Side-chain replacements in a nanobody directed at a Rieske domain-containing protein

Target, a Rieske domain-containing protein from Bradymonadales: MAGPVVDAVRFVDVAGVDEVVEGEGKIVFVGARRLALFRDGEDVHCIENRCPHAGGFLGLGRVEGCQVRCPRHDWAFDFTTGDCLSDPRYDVRRYPVRVEGGRVLVGVAE

Starting nanobody (VHH), numbered sequentially along the chain: DVQLQESGGGLVQAGGSLRLSCAASGSLSSFLTTGWWRQAPGKEREFVARILRKGRTNLADSVKGRFTISIDSAENTLALQMNRLKPEDTAVYYCFARRDPYYWGQGTQVTVSS

Backbone model:
Amino acid sequence: MAGPVVDAVRFVDVAGVDEVVEGEGKIVFVGARRLALFRDGEDVHCIENRCPHAGGFLGLGRVEGCQVRCPRHDWAFDFTTGDCLSDPRYDVRRYPVRVEGGRVLVGVAE
Amino acid sequence: DVQLQESGGGLVQAGGSLRLSCAASGSLSSFLTTGWWRQAPGKEREFVARILRKGRTNLADSVKGRFTISIDSAENTLALQMNRLKPEDTAVYYCFARRDPYYWGQGTQVTVSS
């Protein structure tokens, strides 16, 4: 049965907050879905892991400031918004994040 | 749910200026990004400019140096200042706001005569 729903969003515990290190991404799973976490100071952000250009893993990309570059063809994404800076037609989805009790929770639709 | 309304379009001679505005029914600060795309007759919709988080901006190469994008927080409006307009800038200009999904305005016509 469906669990509690807040505006059709379910939050899933995916990592310890200390596992998300400034300057690098972290790939996590919600079910079969691969997502990428990034740290920006005290904030943690979550976007799609799969680069829409050629399928590179953004969680393995090179991080600089608020941007990550896909390892396949170096396309740049703002990981705080999901915007594709290399081609604005290919923005990726951003997922809500909560940090509670030292854990990172990612919101996904039911 | 979210409504966006553009204004400020019109007819202008090449070399002139226009300022487009976009009013939103909700706070513009609640969106991930806000900005403008345009569509000329018979062409695909083309990116123009956007405001990202922390006030960062991103503009298409074709308009850099001529267009400026800004948010007026007091008026809760997004603005596009268009200077040194060219006939190639003729298009319907659409305001957008992103909070996944994207929300779009109805568009405002800009016509630049030579």
């Amino acid at each position: 049965m469906a669990g509690p729903v807040v505006d059709a969003v379910r939050f899933v515990d995916v990592a310890g907050v200390d596992e998300v290190v400034e300057g690098e991404g972290k790939i996590v799973f919600v079910g079969a879905r691969r997502l990428a976490l990034f740290r920006d100071g005290e904030d943690v952000h979550c976007i799609e892991n799969r680069c829409p250009h050629a399928g590179g893993f953004l969680g393995l990309g090179r991080v600089e400031g608020c941007q990550v570059r896909c390892p396949r063809h170096d396309w740049a994404f703002d990981f705080t918004t999901g915007d594709c800076l290399s081609d604005p037609r290919y923005d990726v989805r951003r997922y809500p994040v909560r940090v509670e009790g030292g854990r990172v929770l990612v919101g996904v639709a039911e | 749910d979210v409504q966006l309304q553009e204004s400020g379009g019109g007819l202008v001679q090449a070399g002139g200026s226009l300022r487009l505005s976009c009013a939103a029914s909700g706070s513009l600060s609640s969106f991930l990004t806000t900005g403008w795309w345009r569509q000329a007759p018979g062409k695909e919709r083309e990116f123009v400019a956007r405001i990202l988080r922390k006030g960062r901006t991103n503009l298409a190469d074709s308009v850099k140096g001529r267009f400026t994008i800004s948010i007026d927080s007091a008026e809760n409006t997004l603005a596009l200042q268009m200077n040194r307009l060219k006939p190639e800038d003729t298009a319907v200009y659409y305001c957008f706001a992103r909070r996944d999904p994207y929300y779009w305005g109805q568009g405002t016509q800009v016509t630049v005569s030579s």

All structures and effects on binding described here come from computation, not measurement.

(1) R50G, in CDR2, is expected to reduce affinity greatly relative to the starting nanobody, which serves as the working design. The binder's Arg50 forms salt bridges with target Asp83 and Asp91, lies against Pro88 and hydrogen-bonds to the Cys84 backbone. Glycine has no side chain to supply any of this, which probably explains why the variant cannot be placed reliably on the target. Arg50 is retained.

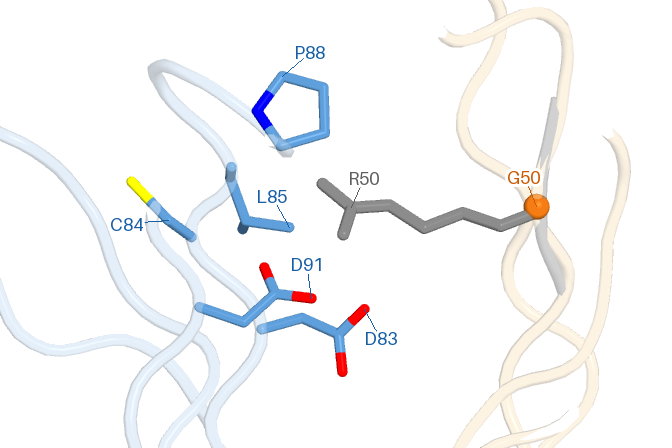
R50G overlaid on the working design's pose, with the old side chain in gray, the new residue in orange and target residues, including Asp83, Pro88 and Asp91, in blue. Dashes in these pictures mark polar contacts in a single prediction; the text follows the consensus of the predictions, so the two can differ.

(2) For L52Y, also in CDR2, a large reduction in affinity is expected. The binder's Leu52 rests against target Asp83, whereas the tyrosine variant has no dependable binding orientation. A long, rigid aromatic side chain may fit poorly in the space that leucine occupies. The replacement is discarded.

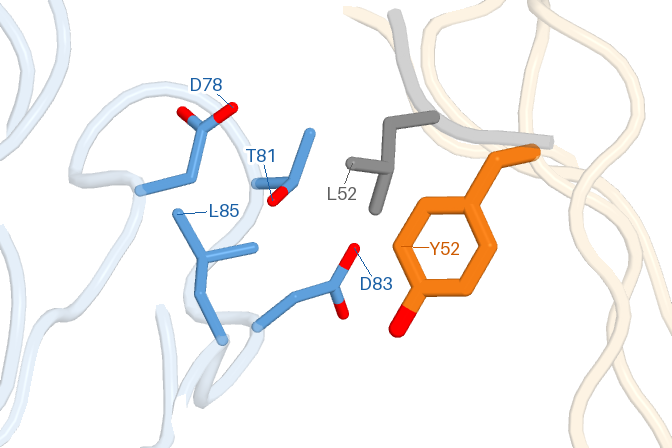
L52Y with target Asp78, Thr81, Asp83 and Leu85.

(3) D100W, in CDR3, is expected to reduce affinity sharply and is not kept. The binder's Asp100 only grazes target Arg93 and Arg94, so direct contacts explain little of why the modelled complex becomes uncertain. Losing a negative charge near these arginines, or adding a bulky indole there, could be responsible.

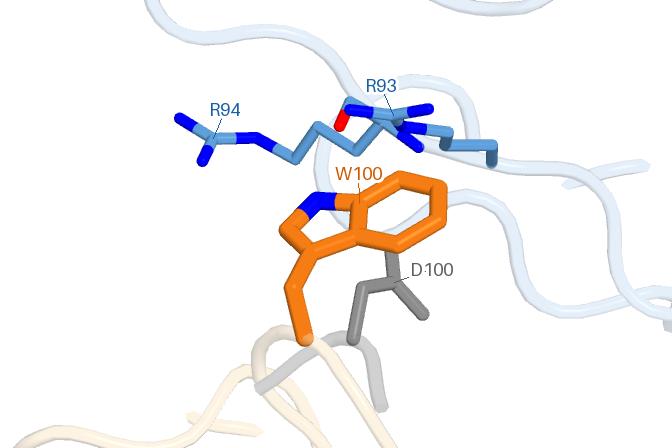
D100W overlaid on the working design's pose, beside target Arg93 and Arg94.

(4) Together, T33K, K54H and R98D are expected to reduce affinity severely. In the working design, CDR1 Thr33 touches target Thr81 and Asp83, and CDR2 Lys54 pairs with target Asp40. Arg98, in CDR3, forms salt bridges with target Asp83 and Asp91 and hydrogen-bonds to the Thr81 and Val92 backbones. Reversing its charge beside these aspartates is a plausible reason that no credible complex emerges, although the three effects cannot be separated. None of the replacements is adopted.

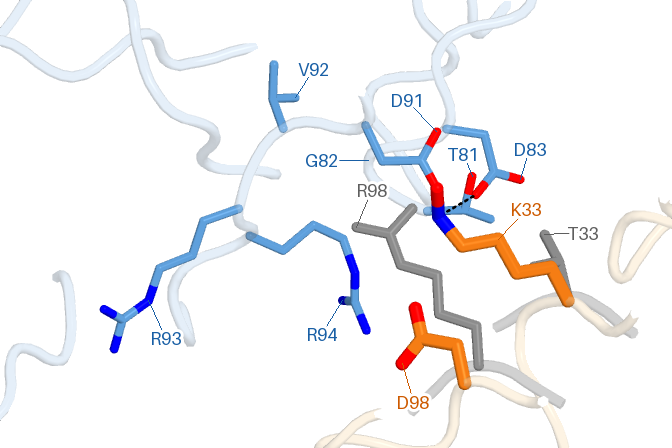
R98D and T33K with target residues including Thr81, Asp83, Asp91 and Val92.

(5) The combination of R53T, R56Y and D100Q is expected to reduce affinity. In CDR2, Arg53 hydrogen-bonds to the backbone of target Thr80 and contacts Thr81, though it also sits near the like-charged target Arg94. Arg56 forms a salt bridge with target Asp78. The variant's placement is uncertain, and any relief of repulsion seems insufficient to offset the changes as a whole, including the loss of charge at binder position 100. The working design stands.

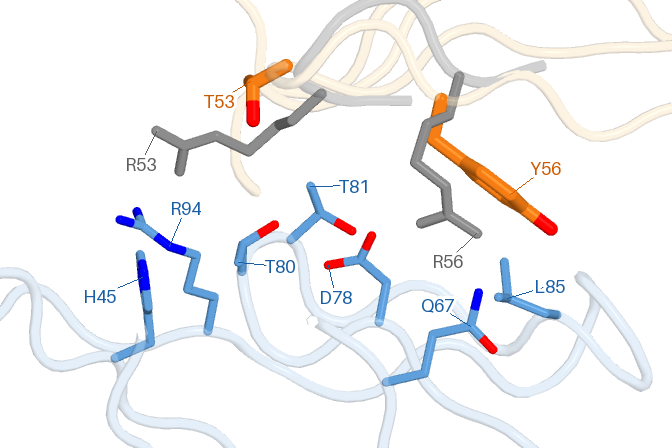
R53T and R56Y with target residues including Asp78, Thr80, Thr81 and Arg94.

(6) A marked reduction in affinity is expected from R50K, R53G and R56K. The lysines preserve the binder's positive charges facing target Asp83, Asp91 and Asp78, while glycine removes the side chain lying along target Thr80 and Thr81. No trustworthy arrangement results, so conserving those charges is not sufficient here. Arginine's reach and hydrogen-bonding geometry may matter, but R53G could equally be the cause. The variant is dropped.

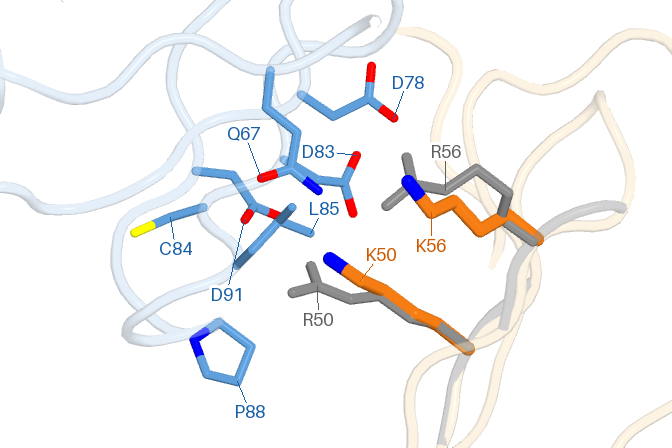
R50K and R56K overlaid on the working design's pose, near target Asp78, Asp83 and Asp91.

(7) L32A, R50H and D100S are jointly expected to reduce affinity by a wide margin. Alanine shortens CDR1 Leu32, which lies against target Thr81 and Arg94, and serine removes the binder's charge near target Arg93 and Arg94. Histidine, shorter than arginine and mostly neutral, is unlikely to reproduce the salt bridges from Arg50 to target Asp83 and Asp91. Any of these could leave the binding mode unresolved, as it is here, and all are rejected.

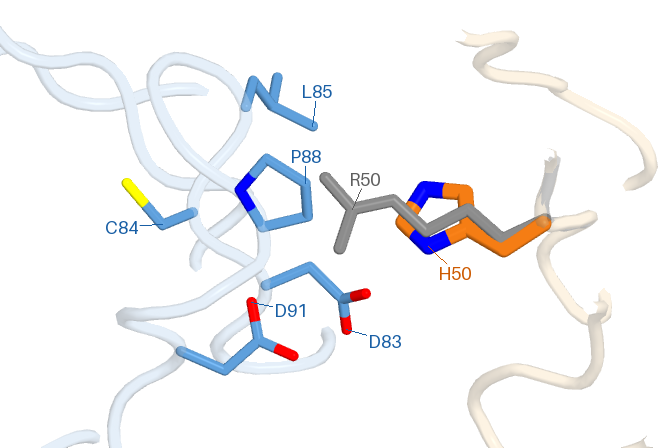
R50H overlaid on the working design's pose, with target Asp83, Cys84, Leu85, Pro88 and Asp91.

(8) Y102L, in CDR3, is expected to leave affinity essentially unchanged. The binder's Tyr102 hydrogen-bonds to target Asp91, whereas leucine only brushes Asp83 and Pro88, and the nanobody shifts. Framework Trp37 gains contact with target Leu85 and Asp87, and framework Glu44 pairs with target Arg89. Meanwhile, binder Leu32, Thr33 and Phe47 lose contact with target Arg94, Asp83 and Pro88, respectively. The gains and losses appear to cancel, and Tyr102 stays.

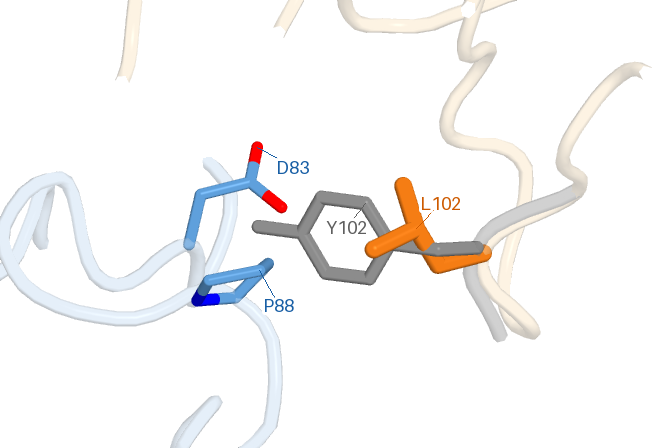
Y102L near target Asp83 and Pro88, with the earlier binder overlaid on the new pose.

(9) With R53V, K54D and Y102S, affinity is expected to fall steeply. The binder loses the side chains that hydrogen-bond to target Thr80 and Asp91, and an aspartate replaces the lysine paired with target Asp40. Turning that attraction into repulsion may contribute to the lack of a well-defined complex, but it is not tested alone. The working design is unchanged.

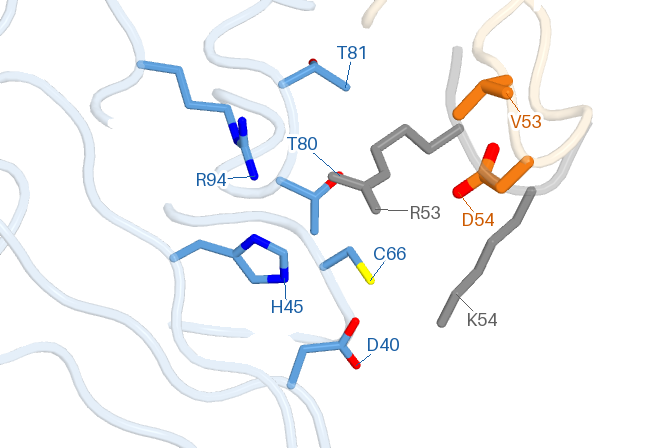
R53V and K54D overlaid on the working design's pose, with target Asp40, Thr80, Thr81 and Arg94.

(10) L52I is expected to reduce affinity substantially. Isoleucine matches the size and hydrophobicity of the binder's Leu52, which contacts target Asp83, yet the variant finds no convincing orientation. Branching closer to the backbone might disturb the local fit, although this modest contact does not explain so large an effect. Leu52 is kept.

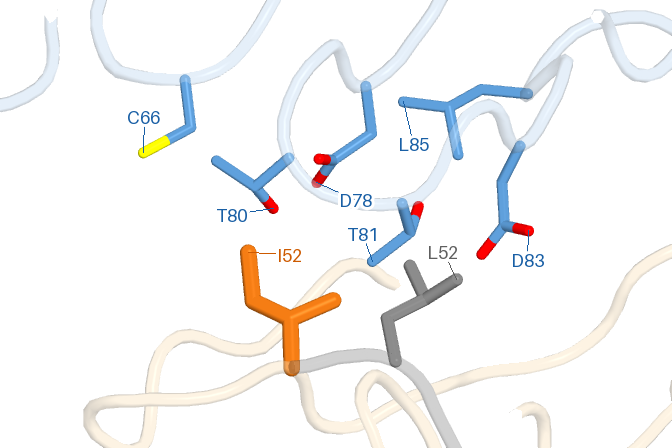
L52I among target Asp78, Thr81, Asp83 and Leu85.

(11) R98K is expected to enhance affinity. Like arginine, the binder's Lys98 forms salt bridges with target Asp83 and Asp91 and hydrogen-bonds to the Thr81 backbone, though it gives up the contacts with Val92 and Gly82. Elsewhere, binder Asp100 gains a salt bridge with target Arg94, while Arg50 loses its bridge to Asp91 and Thr33 its packing against Thr81. The smaller cationic group may let CDR3 settle more favorably while still satisfying the acidic patch. This variant becomes the working design.

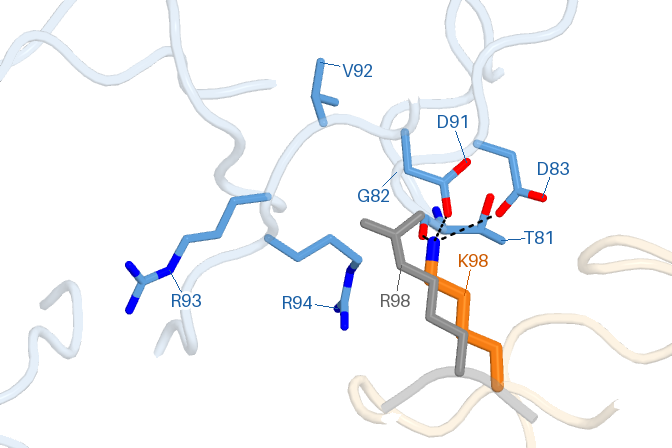
R98K with target residues including Thr81, Gly82, Asp83, Asp91 and Val92.

(12) L32F, K54R and Y102F, made on the Lys98 background, are expected to reduce affinity strongly. Phenylalanine enlarges the binder side chain against target Thr81 and Arg94 and, at position 102, removes the hydroxyl that bonds to target Asp91. Arginine keeps the charge of Lys54, which contacts target Asp40 and Cys66, but alters its shape. The variant cannot be positioned with any certainty, and the contacts do not single out a cause. It is set aside.

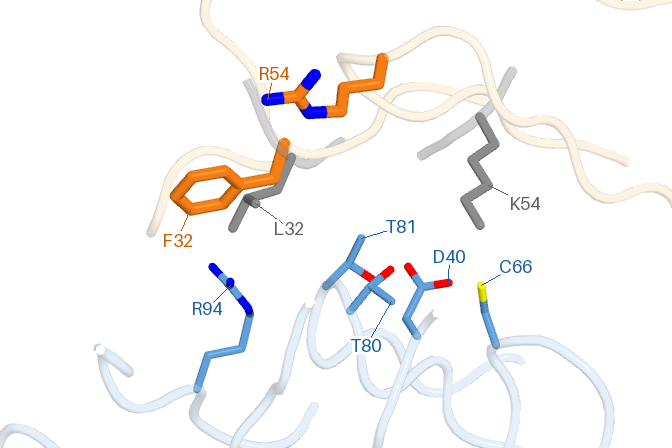
L32F and K54R with target Asp40, Cys66, Thr80, Thr81 and Arg94.

(13) Reduced affinity is expected for L32W, L52N and R56M together. The binder's Trp32 keeps leucine's contacts, and Asn52 trades packing against target Asp83 for a hydrogen bond to Asp78. Met56 spreads over target Cys66, Gln67, Asp78 and Leu85 but cannot form arginine's salt bridge. Binder Arg50 regains target Asp91 and Asn58 meets Leu85, while the polar links from binder Arg53, Asp100 and Tyr102 to target Thr80, Arg94 and Asp91, respectively, disappear. These losses seem to outweigh the added packing, and the variant is not kept.

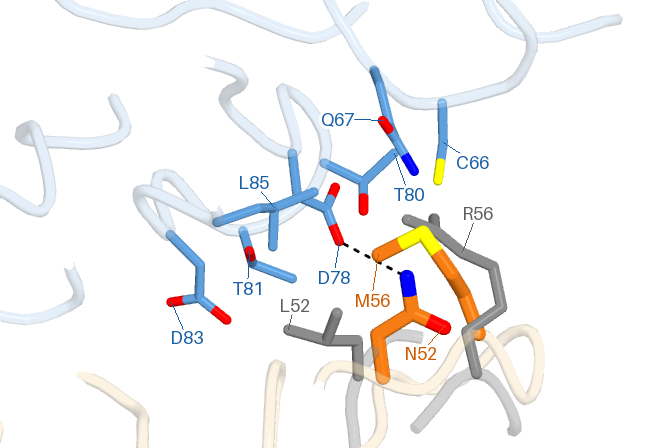
R56M and L52N with target residues including Cys66, Gln67, Asp78 and Leu85.

(14) L32H is expected to reduce affinity, so Leu32 remains. The binder's His32 still lies against target Thr81 and Arg94 and adds a hydrogen bond to Arg94, while binder Arg50 recovers its salt bridge with target Asp91. These contacts do not account for the outcome. One possibility is that partly burying a polar ring costs more than its hydrogen bond returns.

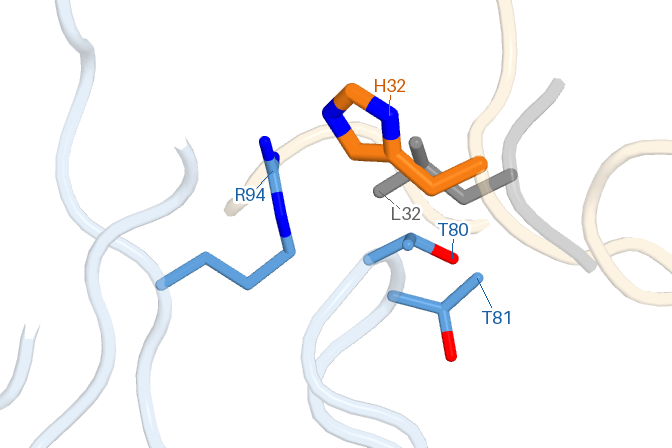
L32H beside target Thr80, Thr81 and Arg94.

(15) The expected effect of T33D is a large reduction in affinity. In the working design, Thr33 touches and hydrogen-bonds to target Asp83. Aspartate would put a negative charge next to that carboxylate, and in this background the repulsion may be why no reliable complex is obtained. The variant is discarded.

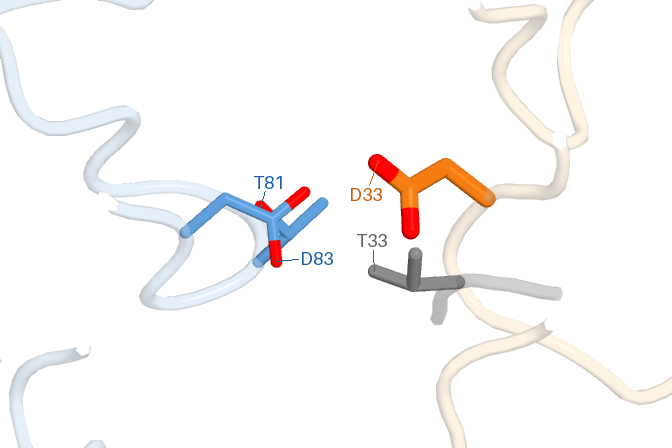
T33D beside target Thr81 and Asp83.

(16) N58D, in CDR2, is expected to reduce affinity considerably. The binder's Asn58 makes only glancing contact with target Leu85, which does not explain why the variant lacks a clear binding mode. An added negative charge may be unfavorable near this largely acidic surface. Asn58 is retained.

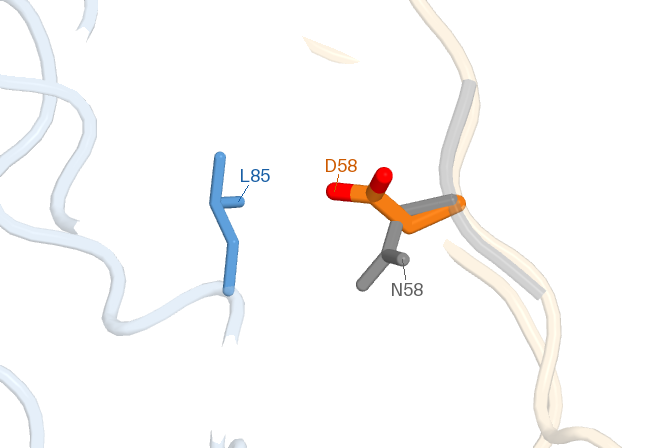
N58D overlaid on the working design's pose, beside target Leu85.

(17) For L32D, affinity is expected to drop sharply. The binder's Leu32 offers a nonpolar surface to target Thr81 and Arg94. Aspartate could in principle pair with that arginine, but the modelled complex is unreliable. As with histidine, the position appears to be better served by a hydrophobic side chain than by a polar partner for Arg94. The working design keeps leucine.

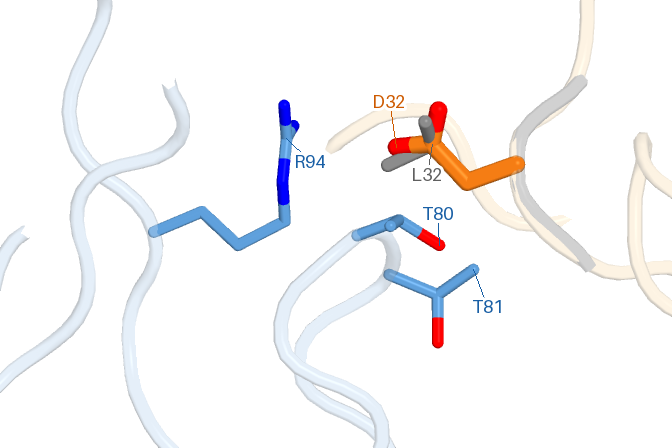
L32D overlaid on the working design's pose, with target Thr80, Thr81 and Arg94.

(18) S30D, T33D and Y102R together are expected to enhance affinity, and all three enter the working design. Where tyrosine offered a hydrogen bond to target Asp91, the binder's Arg102 forms salt bridges with Asp83 and Asp91 and lies against Pro88. Binder position 30 makes no persistent contact before or after, and Asp33 exchanges threonine's hydrogen bond for a like-charge approach to target Asp83. The nanobody shifts, bringing framework Trp37 onto target Leu85 and Asp87 and pairing Glu44 with target Arg89. Binder Phe47 leaves target Pro88, and Arg50 loses its packing against Asp83 and its bond to the Cys84 backbone. Since T33D alone is unfavorable, the added cation or the shift may compensate for it, but no variant isolates the contribution of Arg102.

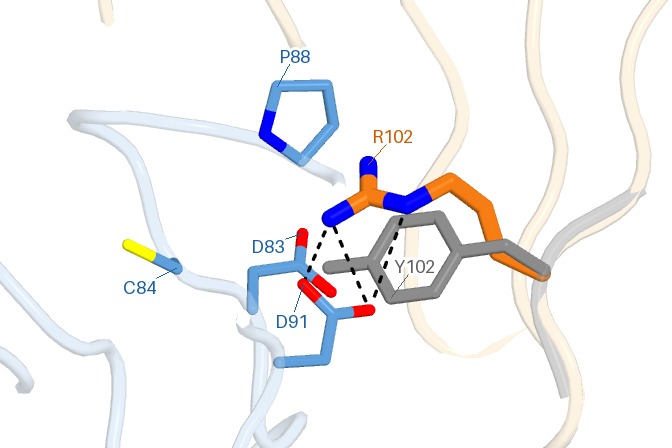
Y102R with target Asp83, Cys84, Pro88 and Asp91, with the earlier binder overlaid on the new pose.

(19) R50Y, L52S and R56A are expected to reduce affinity greatly. In the shifted arrangement, the binder's Arg50 forms salt bridges with target Asp78 and Asp83. Tyr50 keeps the packing against Asp78 and Leu85 and hydrogen-bonds to Asp78, but carries no charge. Binder Leu52 and Arg56 are by now only marginally engaged, and their smaller replacements make no lasting contact. Binder Lys98 also loses a hydrogen bond to the target's Gly82 backbone. The missing salt bridges are the likeliest cause, though not an isolated one, and the variant is rejected.

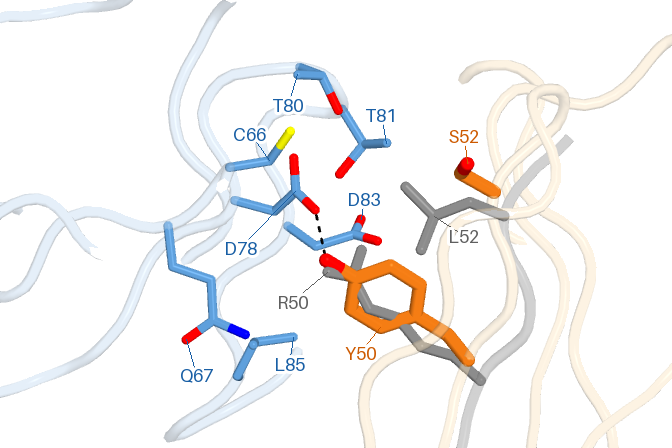
R50Y and L52S with target residues including Asp78, Thr81, Asp83 and Leu85.

The best design overall is variant 18, which carries S30D, T33D, R98K and Y102R. Its affinity is expected to be much higher than that of the starting nanobody, and its modelled interface is of moderate confidence.

Final sequence: DVQLQESGGGLVQAGGSLRLSCAASGSLSDFLDTGWWRQAPGKEREFVARILRKGRTNLADSVKGRFTISIDSAENTLALQMNRLKPEDTAVYYCFAKRDPRYWGQGTQVTVSS

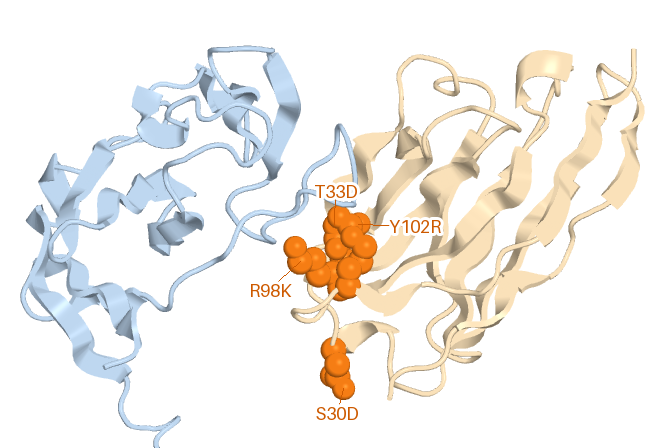
The whole final complex, with the target in pale blue, the binder in pale orange and side chains that differ from the start as orange spheres.

The predictions favor a binder that presents positive charge to the target's acidic patch of Asp78, Asp83 and Asp91. Binder position 50 prefers arginine, which reaches Asp78 and Asp83 in the final design. Lysine at 98 and arginine at 102 each engage Asp83 and Asp91, and Lys98 also bonds to the Thr81 and Gly82 backbones. At the margins, complementary charges pair binder Lys54 with target Asp43, Asp100 with target Arg94, and Glu44 with target Arg89. Nonpolar support comes from binder Leu32 against target Thr81, and from framework Trp37, Phe47 and Trp104 along the target loop from Leu85 to Pro88.

The same predictions argue against removing the binder's Arg50, placing histidine or aspartate at 32, tyrosine or isoleucine at 52, aspartate at 58, or tryptophan at 100. Charge reversals at 54 and 98 also look unfavorable, though they appear only in combinations. Aspartate at 33 is tolerated only alongside Asp30 and Arg102 and is not shown to help in itself. Overall, the modelled target favors well-placed salt bridges backed by hydrophobic packing, and extra contacts alone do not ensure a gain in predicted affinity.